The nanobody in this study covered a largely helical surface of a bacterial Sel1 repeat family protein, where aromatic and aliphatic side chains lay among charged and polar ones.

Target sequence: MILADYIAGEEANQRGDRQTAFQEFYAAAQKGDGRAYGKLGSMYLYGLGTKKDYHQAYIWFHMGYLTGERESERFRDAASSMMNRKEYLKAVDAAEIQRVKLNLGTEPPQQMPPKPNR

Starting nanobody: QVQLQESGGGLVQAGGSLRLSCAASEHIFSTYDMGWFRQAPGKEREFVAAITRIFGIVYYADSVKGRFTISRDNAKRTQYLQMSSLKPEDTAVYYCAASRDFLSFVPGSDIDYWGQGTQVTVSS

In the starting complex, CDR2 made most of the contacts. The binder's Phe55 rested against the target's Gly38, Lys39, Phe61, Glu69 and Phe75, while the backbone of binder residues Gly56 and Val58 hydrogen-bonded to the target's Asn13. From CDR3, Phe102 and Leu103 reached the target's Tyr46. Nanobody residues are numbered sequentially along the chain, not by an antibody scheme.

All structures and mutational effects described here came from computation, with no experimental measurement. Each design was compared with its parent, the best sequence up to that point.

## Design 1: I54T+I57G

I54T+I57G was predicted to destabilize the complex severely. In the parent's CDR2, Ile54 had touched the target's Glu71, and Ile57 had lain against Lys39, Met43 and Leu48. The variant could not be placed reliably on the target, so its contacts are unknown. Both mutations removed hydrophobic surface and glycine may also have loosened the loop, but their effects could not be separated. The parent was kept.

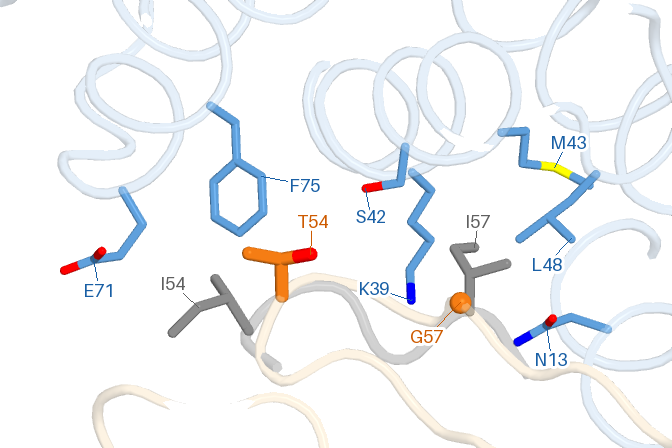
I54T+I57G laid onto the parent's pose near the target's Lys39, Met43, Leu48 and Glu71, with old side chains gray, new ones orange and target residues blue. Throughout, dashed lines are the polar contacts of just the one model drawn; the description keeps to bonds found in a majority of the models.

## Design 2: D101V+F102M

With D101V+F102M in CDR3, predicted affinity decreased. Neither aspartate nor valine at 101 made a lasting contact. Phe102, however, had leaned on the target's Tyr46 and Leu48, and methionine held on to neither. Losing the ring was a plausible cause, although D101V could have affected the loop's shape. Both mutations were dropped.

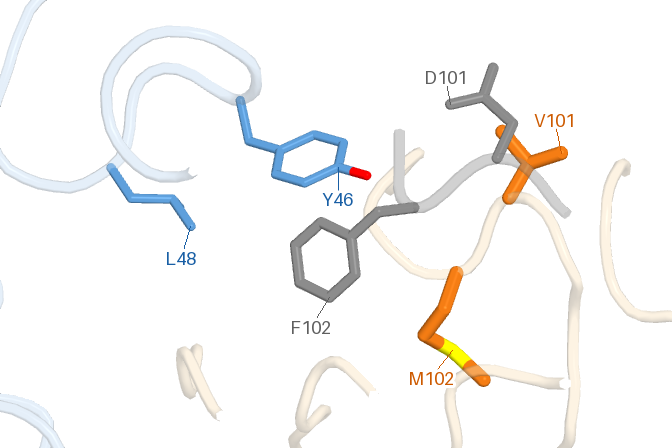
D101V+F102M beside the target's Tyr46 and Leu48.

## Design 3: I54V+L103S

The I54V+L103S variant was predicted to bind better. In CDR2, Val54 kept isoleucine's contact with the target's Glu71 and added Phe75, while the neighboring Arg53 gained a salt bridge to Glu71. In CDR3, Ser103 only grazed the target's Tyr46, where leucine had made fuller contact, and Phe102 lost touch with Leu48.

The smaller valine may have let CDR2 settle more favorably, outweighing the CDR3 losses, though neither mutation was tested alone. This design became the parent.

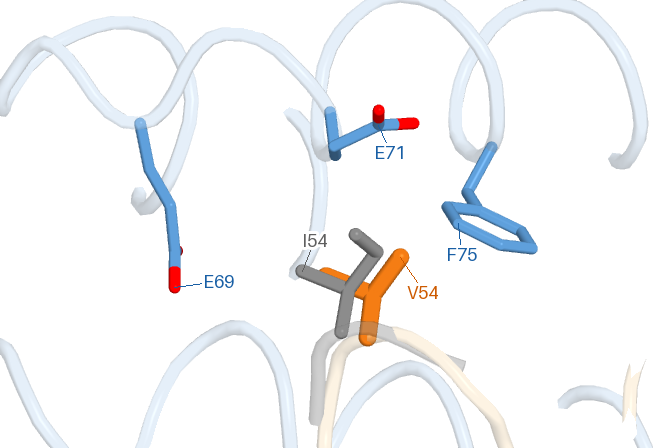
I54V with the target's Glu69, Glu71 and Phe75.

## Design 4: I57M+S109R

Adding I57M+S109R was predicted to stabilize the complex. The binder's Ile57 had contacted the target's Lys39 and Met43; the longer, more flexible methionine kept both and also reached Asn13 and Phe25. Position 109 in CDR3 had no persistent contact as either serine or arginine. The wider reach of Met57 offered a visible explanation, but an indirect effect of Arg109 was also possible. Both were carried forward.

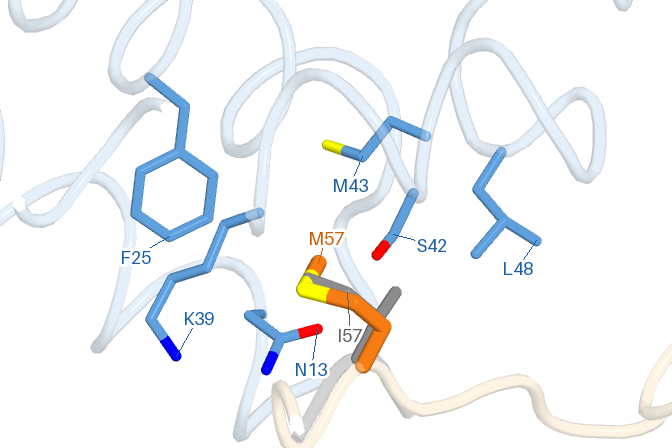
I57M among the target's Asn13, Phe25, Lys39 and Met43.

## Design 5: V54L

On its own, V54L was predicted to be very harmful. Leucine touched the same target residues as valine, Glu71 and Phe75, so the contacts did not explain the result. Valine and the original isoleucine both branch next to the backbone, whereas leucine branches one carbon farther out, a shape that may have suited this part of CDR2 poorly. Val54 stayed.

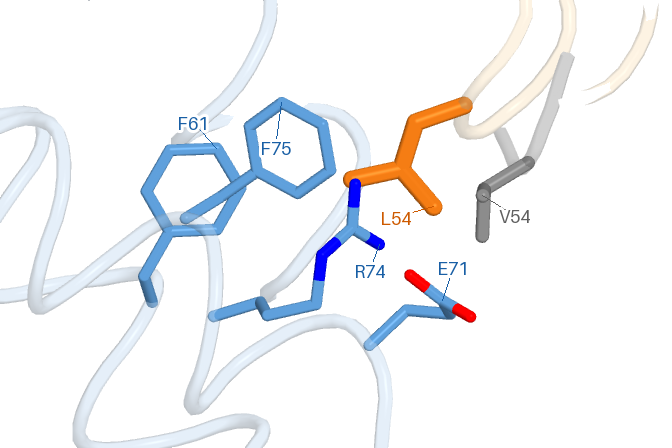
V54L near the target's Phe61, Glu71, Arg74 and Phe75.

## Design 6: R53I+S103T

Predicted affinity fell sharply with R53I+S103T. The binder's Arg53 had formed a salt bridge with the target's Glu71, despite lying near the like-charged Arg74. Isoleucine, short and uncharged, made no stable contact, and Thr103 lost serine's faint touch on Tyr46. The broken salt bridge seemed the larger loss, though the pair did not isolate it. The parent was unchanged.

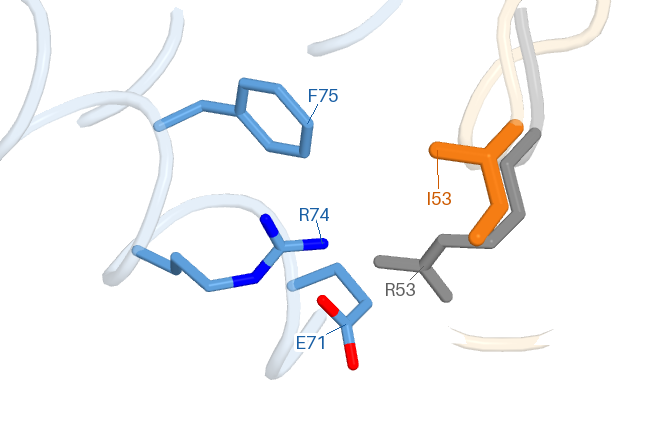
R53I facing the target's Glu71, Arg74 and Phe75.

## Design 7: R53W+Y59W

A design carrying R53W+Y59W was predicted to bind much worse. Trp53 merely brushed the target's Glu71 and could not replace arginine's charge. Farther along CDR2, Tyr59 had lain against the target's Arg18 and Leu48, but tryptophan retained only Leu48. The larger rings thus gave up an interaction at each site, and either loss could have mattered. Neither mutation was retained.

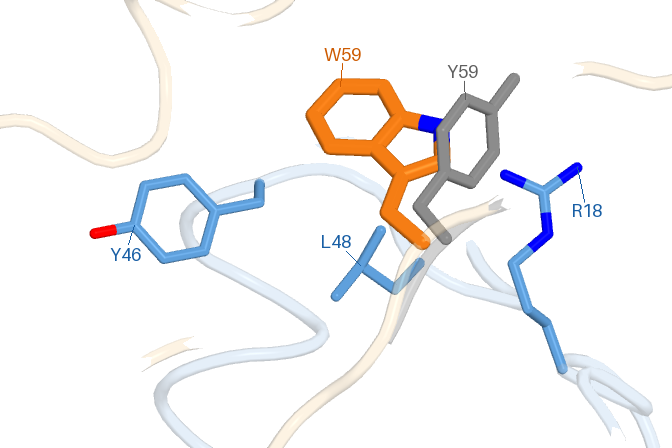
Y59W with the target's Arg18, Tyr46 and Leu48.

## Design 8: F55Q+Y59D

F55Q+Y59D was predicted to be strongly destabilizing. Gln55 preserved the backbone hydrogen bond to the target's Lys39, stayed against Gly38 and Lys39, and picked up Ser42. It lost phenylalanine's contacts with Phe61, Glu69 and Phe75. Asp59 formed a salt bridge with the target's Arg18 but gave up Leu48.

The new charge pair apparently could not make up for removing two aromatic side chains, one of which had nestled against the target's own rings. The design was discarded.

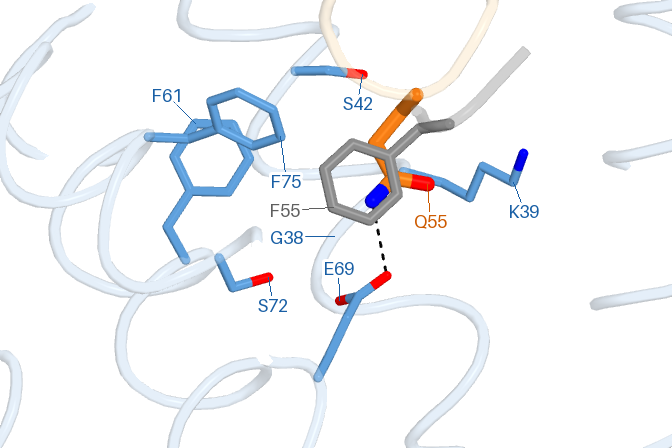
F55Q amid the target's Gly38, Lys39, Ser42, Phe61, Glu69 and Phe75.

## Design 9: G56T

G56T was predicted to be harmless, with essentially no change in binding. Threonine kept the CDR2 backbone hydrogen bond to the target's Asn13 and added a hydrogen bond to Lys39. Such a bond may gain little when both partners could otherwise interact with water. The parent kept Gly56.

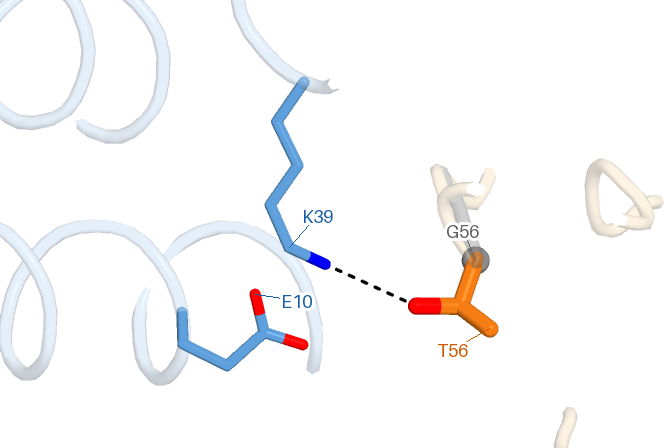
G56T near the target's Glu10 and Lys39.

## Design 10: T52I+R53K

For T52I+R53K, predicted affinity decreased greatly. Ile52 made firmer contact with the target's Tyr46 than threonine had, but Lys53 did not maintain the salt bridge to Glu71, and the nanobody shifted on the target. The binder's Tyr59 gained Tyr46, Phe102 gained Phe75, and Asp62 paired with Arg18. Meanwhile, Phe55 lost its packing against the target's Lys39, as did Val58 against Asn13 and Tyr59 against Arg18.

Positive charge alone did not preserve the bridge in this design. Arginine's longer reach and broad guanidinium group may have been needed, or Ile52 may have displaced the loop. The parent was retained.

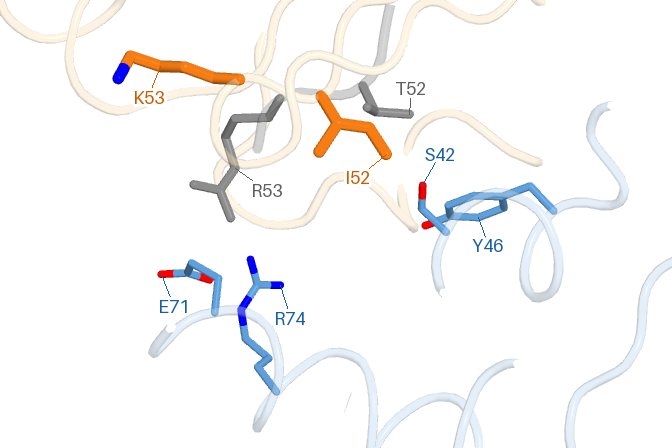
T52I+R53K with the target's Ser42, Tyr46, Glu71 and Arg74.

## Design 11: S103E

Predicted affinity stayed about the same with S103E. Where serine had scarcely reached the target's Tyr46, glutamate lay against it and formed a salt bridge with Lys52. The cost of desolvating and ordering a flexible, charged side chain may have offset these gains. Ser103 remained.

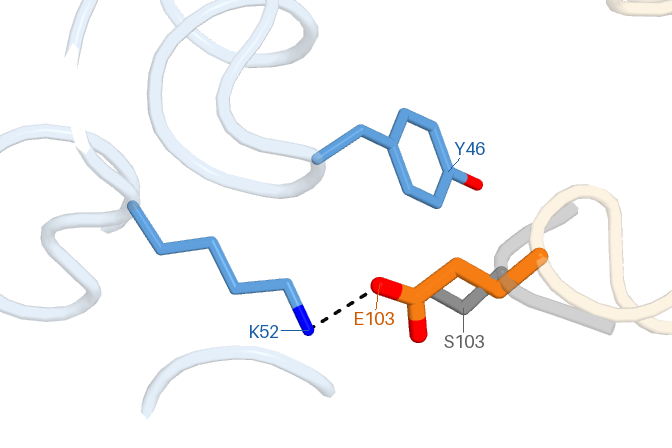
S103E beside the target's Tyr46 and Lys52.

## Design 12: P107E

The single CDR3 mutation P107E was predicted to be helpful. Proline had made no sustained contact, whereas glutamate formed a salt bridge with Lys52, in a loop of the target. The same lysine had given no net benefit when approached from position 103. Position 107 perhaps offered better geometry, or removing proline let CDR3 adjust. This design became the new parent.

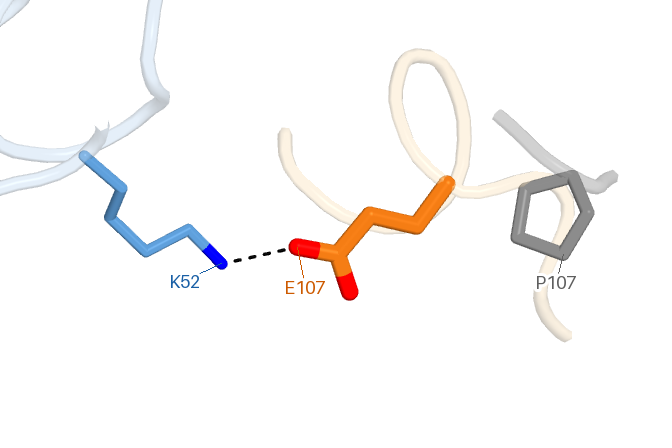
P107E and the target's Lys52.

## Design 13: V58A+E107R

Together, V58A+E107R were predicted to destabilize the complex considerably. In CDR2, Ala58 kept the backbone hydrogen bond to the target's Asn13 but lost valine's packing against that residue. Arg107 abolished the salt bridge to the target's Lys52 and made no replacement contact, as might be expected between two positive charges. Both losses could have contributed, and the parent stood.

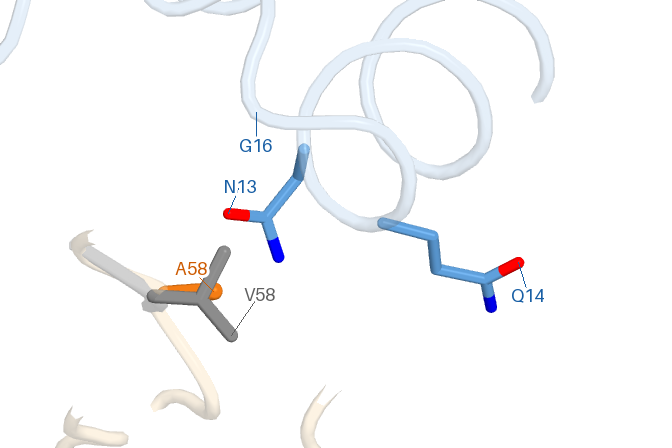
V58A next to the target's Asn13, Gln14 and Gly16.

## Design 14: M57I

The reversion M57I was predicted to bind about as well as the parent. Isoleucine held the target's Lys39 and Met43 but lost Asn13 and Phe25, while the binder's Phe102 regained Leu48. Either hydrophobic side chain therefore served in this background, which cautioned against crediting the gain in design 4 to methionine alone. Met57 was kept.

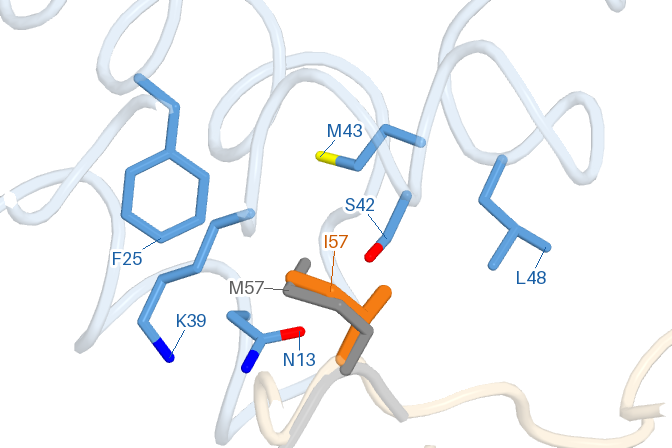
M57I among the target's Asn13, Phe25, Lys39, Met43 and Leu48.

## Design 15: T52K+G56S

T52K+G56S was predicted to be harmful. Thr52 had only skimmed the target's Tyr46, whereas lysine stretched across Ser42, Tyr46 and Phe75. Ser56 retained the backbone hydrogen bond to Asn13. Since threonine had been tolerated at 56, the lysine was the likelier cause, possibly because it brought an unpaired charge into a largely aromatic patch. Neither mutation was adopted.

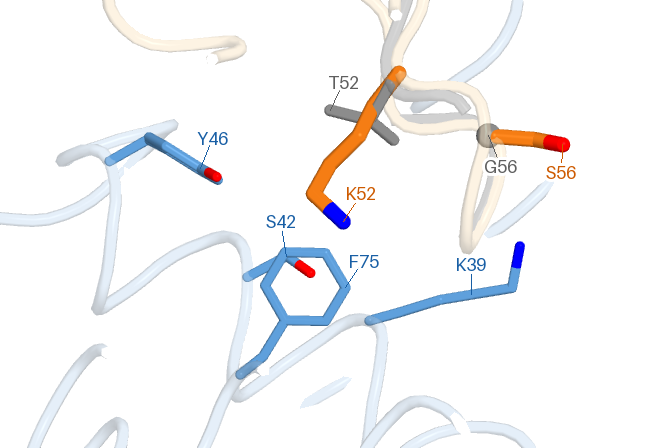
T52K+G56S with the target's Lys39, Ser42, Tyr46 and Phe75.

## Design 16: F102M

Tested alone, F102M was predicted to bind far worse. Methionine still touched the target's Tyr46, as phenylalanine had, but the binder's Glu107 lost its salt bridge to Lys52. The rigid ring may both fit Tyr46 better and help hold CDR3 in position, a reading consistent with design 2. Phe102 was retained.

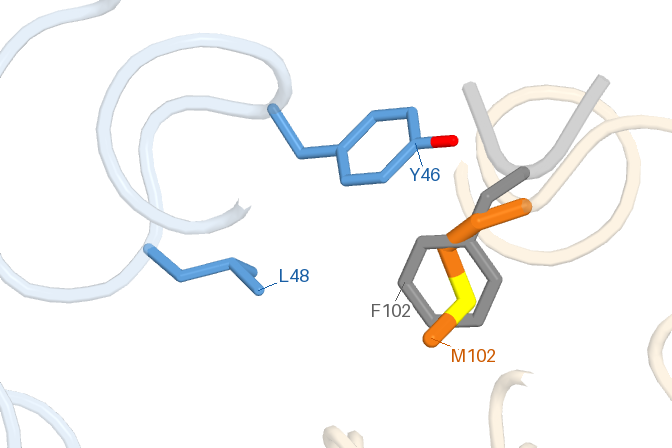
F102M near the target's Tyr46 and Leu48.

## What the target wants from a binder

The best sequence overall was design 12, carrying I54V+I57M+L103S+P107E+S109R. It was predicted to bind far better than the starting nanobody, with a confidently modelled interface.

Final nanobody: QVQLQESGGGLVQAGGSLRLSCAASEHIFSTYDMGWFRQAPGKEREFVAAITRVFGMVYYADSVKGRFTISRDNAKRTQYLQMSSLKPEDTAVYYCAASRDFSSFVEGRDIDYWGQGTQVTVSS

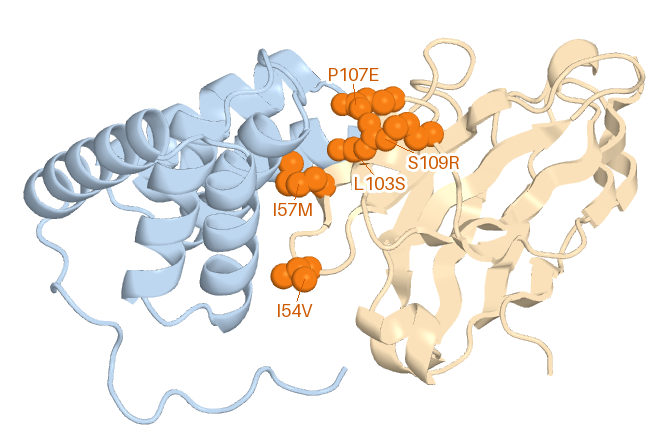
The final complex, with the target pale blue, the nanobody pale orange and side chains that differ from the start shown as orange spheres.

The predictions favored an interface carried by CDR2, with aromatic Phe55 against the target's Phe61 and Phe75, a compact valine at 54, and methionine or isoleucine at 57 against Lys39 and Met43. Arg53 supplied a salt bridge to the target's Glu71, and Tyr59 spanned Arg18 and Leu48. Backbone hydrogen bonds tied binder residues 55, 56 and 58 to Lys39 and Asn13. In CDR3, the predictions favored phenylalanine at 102 against the target's Tyr46 and glutamate at 107 opposite Lys52. Positions 56 and 103 tolerated some polar substitutions, and the contribution of Arg109 remained unresolved.

The clearest mutations to avoid were V54L and F102M, each predicted to be very harmful alone. Paired mutations also argued, less directly, against replacing Arg53, removing the rings at 55 and 59, enlarging Thr52, trimming 57 or 58, and reversing the charge at 107. An added hydrogen bond or salt bridge did not by itself guarantee better predicted binding.